Edit by edit through a minibinder for a Knr4/Smi1-like protein

The target is a Knr4/Smi1-like domain-containing protein from Bacillales: MEIQKESIIYPIPDKNLITRVEESFEIKFPIDFTDFILKNNGAVPITGFFQYKSNRYVVDRFLCLLDNPGENDRGMYDIKVVFSQLDERIISDEDSTGAELVPFTALFAGNFVCLDYSESKTNPTICIWYNEDSGEFEPVTEKIADNVNDFLSMLEE

The starting design is an 86-residue minibinder: SRRERRRARRKLNAVLERAEEKFGDLMRGFILLVWPDLDEDGEVKFYVALIFLPNPTDEEAERVRRFLADRLGDRFAVEVRPKPER

Modelled complex:
């Protein structure tokens, strides 16, 4: 999977930032995700599309992790910023804490590819969160891969 | 907690409504981004509220920032900027 090198969003997150985000979301990022973010923080893929079943999806860009999104010109692509913007539409249980869905790839039409922690806080699957169909405390998702590396392989044509 | 985040968001929305009334066209089509700023333990220190205005002067942006900051208190760090270009 190739990215546009100049689209990488700096600075690259360190371990401390990753850990703080894990603690805030009450989840553990799998190693293939952390490897992915360290290489491709917020980048735009060169082959920015994939097919799943009979549908074609277009990737806008990967999201990033930033210590200070407000001081970065690309801060709107920070995972924490996006999660907060989606608010109650990316959460299924009003009474839970942490995150069930963590967006990491922006698709066209306001959809996102997410880490799906609904079954495990340490071993997520990969889904699409559907913007138009999702409501407050009623996220609509579709599983597309078992892990980040399998998802990234779908972008290779 | 989620209840605290909802309370913070409602307060922010109420203050923004007052800002829209006070500043009129200056705020037409503004964009709001809100997220938590985290400490070393992953706990929320404060919420960042970043407001993009369509075409402010520096003085206009500072007036809006002060208006919001004065009413939101120390649970928010308010920033006001011109809208980014596409």
């Amino acid at each position: 999977m190739e990215i546009q090198k100049e689209s990488i969003i700096y600075p690259i997150p360190d371990k401390n930032l990753i850990t703080r985000v894990e603690e805030s979301f009450e989840i553990k990022f799998p190693i293939d995700f952390t490897d992915f973010i360290l290489k491709n923080n917020g980048a735009v893929p060169i082959t920015g599309f994939f097919q799943y079943k009979s549908n074609r999806y277009v990737v806008d860009r990967f999201l990033c992790l930033l210590d200070n999104p407000g001081e970065n010109d690309r801060g709107m692509y920070d995972i924490k910023v996006v999660f907060s913007q989606l608010d109650e539409r990316i959460i299924s249980d009003e009474d839970s804490t942490g995150a069930e869905l963590v967006p990491f790839t922006a698709l066209f039409a306001g959809n996102f590819v997410c880490l799906d922690y609904s079954e495990s806080k340490t071993n997520p699957t990969i889904c699409i969160w559907y913007n138009e169909d999702s409501g407050e405390f009623e996220p609509v998702t579709e599983k597309i891969a078992d892990n980040v590396n399998d998802f990234l392989s779908m972008l290779e044509e | 907690s989620r209840r605290e985040r909802r309370r913070a968001r409602r307060k922010l929305n109420a203050v923004l409504e007052r800002a829209e009334e006070k500043f009129g066209d200056l705020m037409r089509g503004f964009i709001l981004l809100v997220w938590p700023d985290l400490d070393e333990d992953g706990e929320v220190k404060f919420y960042v509220a970043l407001i993009f205005l369509p075409n402010p002067t520096d003085e206009e942006a500072e007036r809006v920032r002060r208006f919001l900051a004065d009413r939101l208190g120390d649970r928010f760090a308010v920033e006001v900027r011109p809208k980014p270009e596409r």

Every complex described here is modeled, and every binding outcome is a prediction drawn from those models rather than a measurement.

Would the G42A variant outcompete the starting design for the target? No, it is predicted to lose. The edit adds a methyl group to a glycine in a binder loop. Neither design settles into a reliable position on the target, so contacts cannot explain the loss. Glycine allows backbone turns that other residues resist, and this loop may need one.

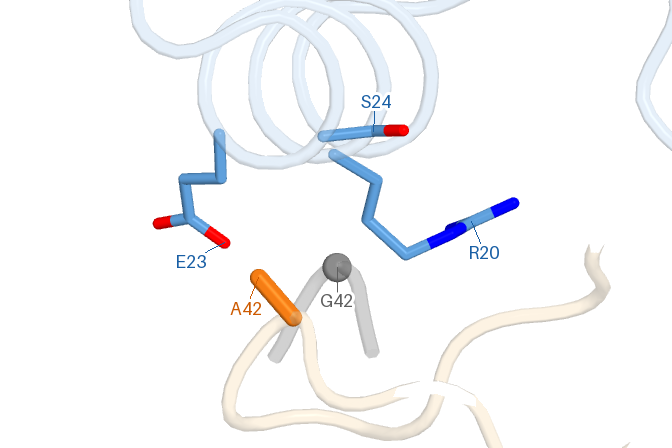
G42A near target R20, E23 and S24, with the old side chain in gray, the new one in orange and target residues in blue. Each close-up shows one of several predicted models, with close polar atoms joined by dashes; the text follows the consensus of the predictions, so the two can differ.

Is the W35V variant a gain or a loss for binding, in your view? By prediction, a loss. In the binder's first strand, a broad aromatic ring gives way to a small branched side chain. Placement is uncertain for both designs, so it is only an inference that valine offers too little surface to bury.

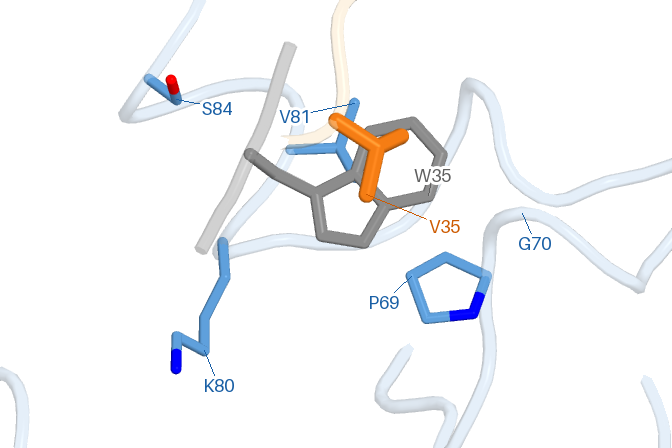
W35V with target P69, G70, K80, V81 and S84.

Does D37T strengthen how the binder holds onto the target? No, predicted binding gets weaker, and the start remains the running best. This step removes a negative charge from the first strand. Threonine generally suits strands, but the binder still lacks a dependable docking position, leaving the cause open.

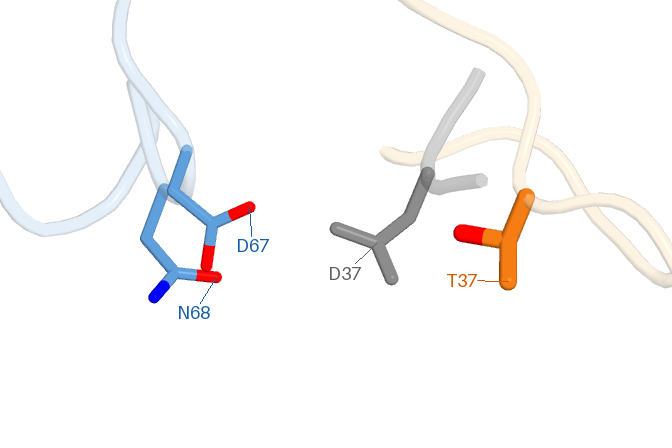
D37T beside target D67 and N68.

In which direction does D41R shift affinity for the target? Upward; predicted affinity rises, and the variant becomes the running best. The binder now docks in a credible position, with its loop residue R41 just grazing target E23. So faint a contact explains little alone. The target carries many acidic residues, and turning a negative charge into a positive one may ease the binder's approach.

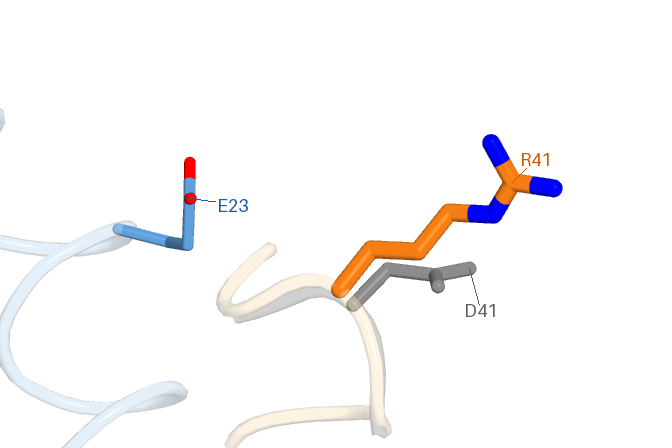
D41R with target E23.

Is the L33D variant predicted to improve on the running best, which now carries R41? No, it is a large step backward. Binder L33, in the first strand, rests against target M76 and V81, and with aspartate there the complex can no longer be modeled reliably. Those two nonpolar side chains suit leucine, and they probably offer a carboxylate nothing in return for the water it must shed.

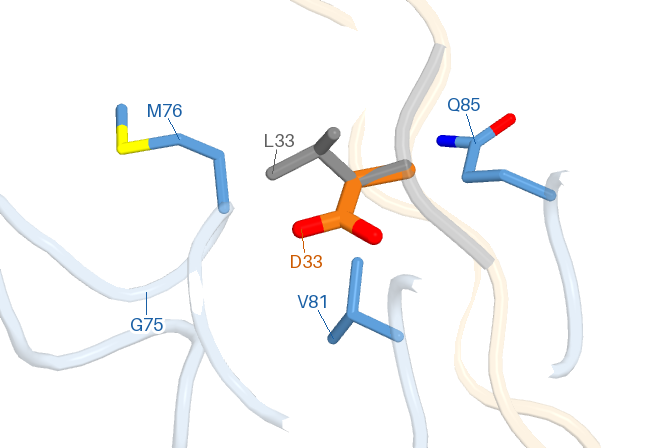
The L33D variant laid onto the earlier design's pose, with target G75, M76, V81 and Q85.

Would the R41T variant outcompete the running best? No, it is expected to lose, so R41 stays. Arginine brushes target E23, while threonine brushes both R20 and E23. Neither makes a firm contact, which suggests that charge matters more here than fit: the positive residue ranks above both the neutral threonine and the negative aspartate.

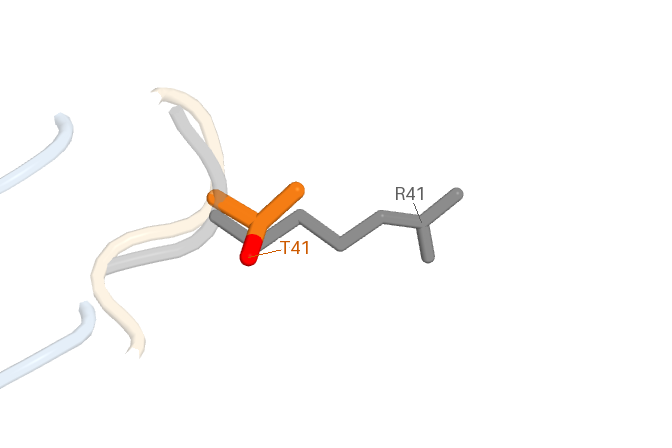
R41T, with no target residue near enough to draw.

Would you call the L38K variant a gain or a loss for binding? A heavy loss, as computed. Binder L38, on the first strand, lies against R20 and S24 in a target helix, whereas the lysine variant finds no dependable placement. Lysine would bring a positive charge close to target R20 and give up leucine's branched nonpolar tip, and either could spoil the fit.

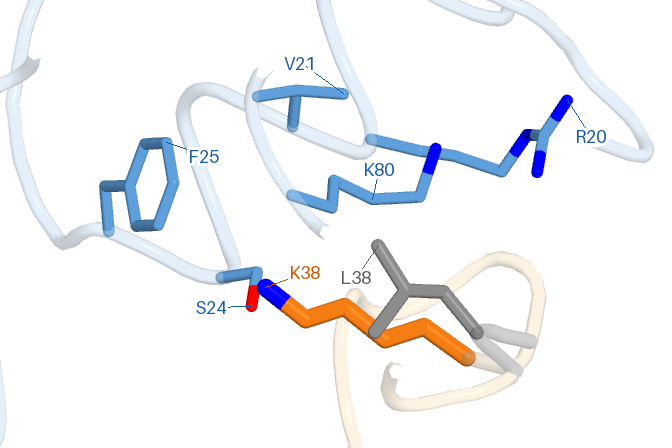
The L38K variant laid onto the earlier design's pose, with target R20, V21, S24, F25 and K80.

Does E43K strengthen the binder's hold on the target? Yes, it greatly strengthens predicted binding, and K43 joins R41 in the running best. Neither glutamate nor lysine keeps a steady contact from this loop position. Elsewhere, binder P36 now meets target K80 and binder L38 reaches target V21, while binder R6 loses its packing against target E94. Reversing another charge in the loop may reduce repulsion from the acidic target and let the neighboring strand sit more snugly.

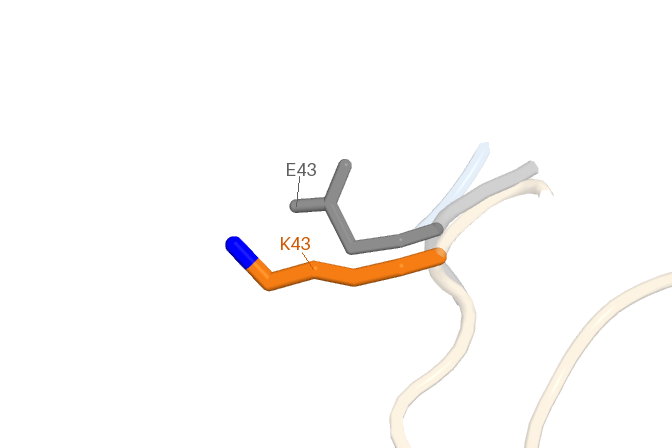
E43K, with no target residue within drawing distance.

Which way does G42K move affinity? Sharply downward, by prediction. Binder G42 skims target R20, E23 and S24, and with lysine in its place the docking becomes uncertain. Positive charge is evidently not welcome everywhere in this loop. Since even alanine loses here, the likely requirement is glycine's small size or its backbone freedom.

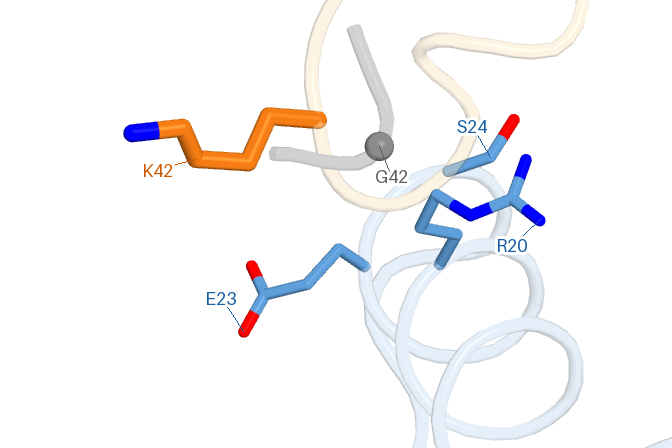
The G42K variant laid onto the earlier design's pose, with target R20, E23 and S24.

Is the G42R variant predicted to be an improvement on the running best? No, it falls far behind. Glycine's light contacts with the target helix disappear, and arginine makes no lasting ones of its own. Binder L38 also leaves target R20 and S24 and lies against K80 instead. A side chain at position 42 seems to disturb how this whole stretch sits.

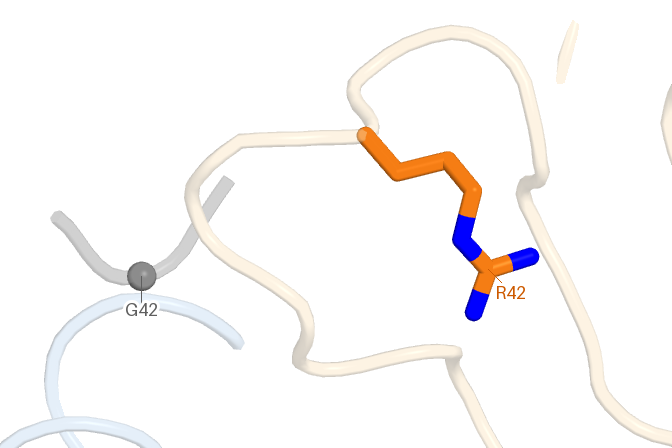
G42R, with the old binder laid onto the new pose and no target residue close enough to draw.

Would the R10K variant outcompete the running best? Plausibly not; the predictions have them evenly matched, and R10 is kept. In this comparison, neither residue holds a steady contact with the target from the binder's first helix. Both are long, positive and comfortable in helices, which may be why so little changes.

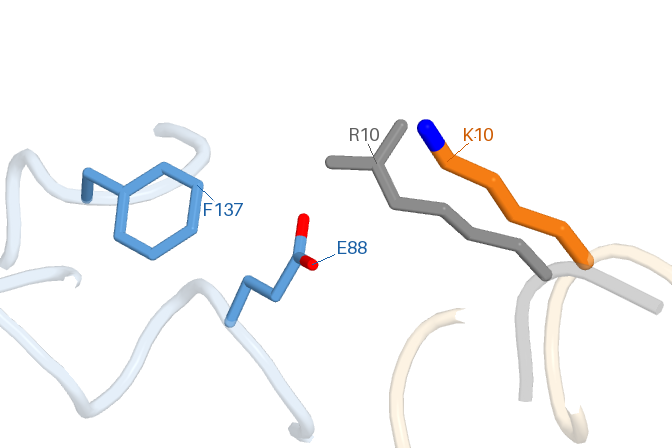
R10K near target E88 and F137.

Is the R6I variant a gain or a loss, in your view? A predicted gain, and I6 is carried forward. From the first helix, binder R6 presses against target E88 and F137 and forms a salt bridge with E94. Isoleucine gives up the bridge but keeps the other two contacts, and its compact nonpolar shape may suit the F137 ring better. Binder R2 shifts too, trading a hydrogen bond to the backbone of target S96 for one to T97, settling against that residue and nearing the like-charged target K121.

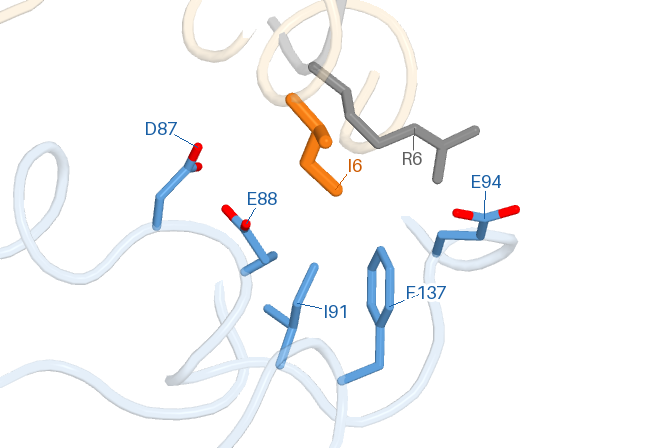
R6I among target D87, E88, I91, E94 and F137.

Does L38K strengthen the binder's hold now that K43 and I6 are present? No, predicted binding again gets much weaker. Binder L38 here nestles against target R20, V21 and S24, and the lysine variant once more has no reliable placement. The same result in two backgrounds suggests that this patch needs a nonpolar partner.

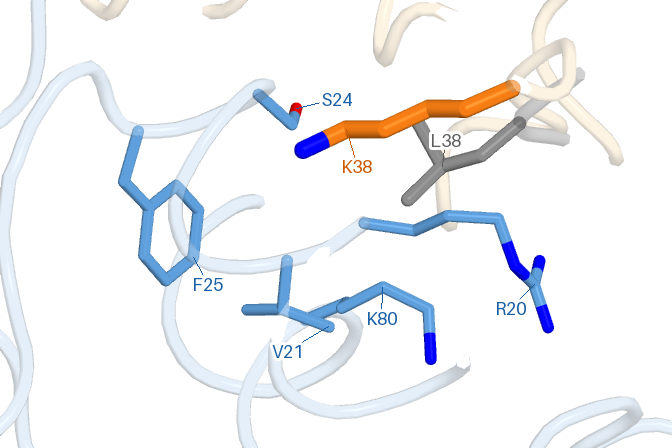
L38K in this background, laid onto the earlier design's pose, with target R20, V21, S24, F25 and K80.

In which direction does D39E shift affinity? Downward; computed affinity drops a long way. The edit lengthens a binder loop side chain by one carbon and keeps its charge, and both versions only graze target R20. At the first helix, binder R2 swaps its hydrogen bond to the target's T97 backbone for bonds to S96 and moves away from K121, while binder R3 loses its packing against target E94. These distant shifts do not readily explain so large a loss.

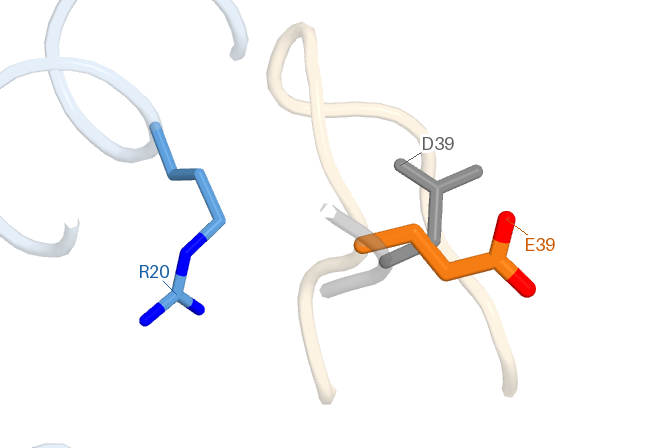
D39E beside target R20.

Is the R2A variant predicted to improve on the running best? No, they are roughly equal, and R2 stays. Binder R2 lies against target I91, S96 and T97, hydrogen-bonds to the backbones of D93, T97 and G98, and forms a salt bridge with E100. Alanine touches target I91 and E94, and binder R5 loses contact with target F83. New backbone-to-backbone hydrogen bonds, between binder A2 and target S96 and between binder R3 and target E94, may compensate, as may the removal of a positive charge near target K121.

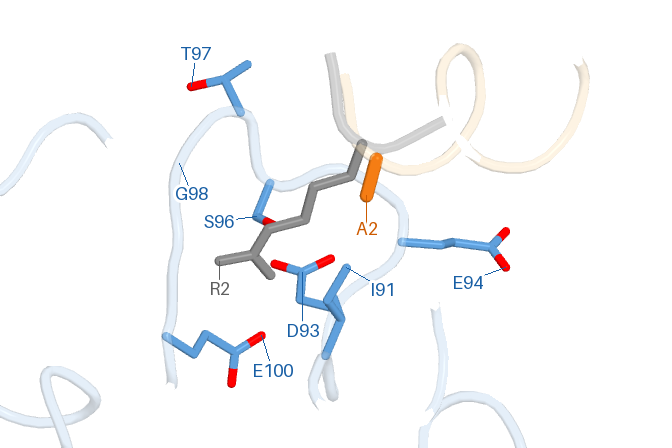
R2A with target I91, D93, E94, S96, T97, G98 and E100.

The best design overall carries R6I, D41R and E43K, and is predicted to bind far better than the start: SRRERIRARRKLNAVLERAEEKFGDLMRGFILLVWPDLDERGKVKFYVALIFLPNPTDEEAERVRRFLADRLGDRFAVEVRPKPER

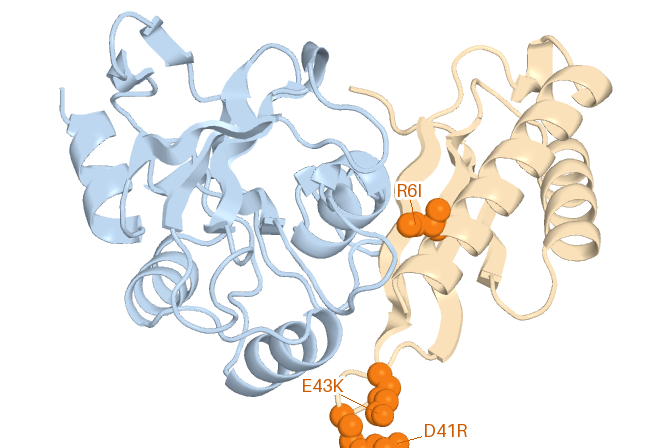
The whole final complex, with the target in pale blue, the binder in pale orange and side chains that differ from the start as orange spheres.

The predictions favor a binder that lays a nonpolar strand across this target. Binder L33 covers target M76 and V81, and binder L38 covers R20, V21 and S24. Between them, the large ring of binder W35 spans target P69, G70, K80 and V81, flanked by binder V34 on target S84 and binder P36 on target K80. From the third strand, binder R81, which no step tests, adds a salt bridge to target E71.

On the binder's first helix, the predictions favor a nonpolar residue at position 6, against target E88 and F137, amid positive side chains. In the final model, binder R2, R3, R5 and R10 form salt bridges with target E100, the E94 and D95 pair, D87 and E136 respectively, and binder R9 hydrogen-bonds to the backbone of target S84. Not every arginine looks essential, since alanine at 2 and lysine at 10 each do about as well.

In the binder's loop, the predictions favor positive charge at 41 and 43, even with little direct contact, along with aspartate at 39 and glycine at 42. They argue against putting a charge at 33 or 38, shrinking W35, replacing D37 with threonine, lengthening D39, or adding a side chain at 42.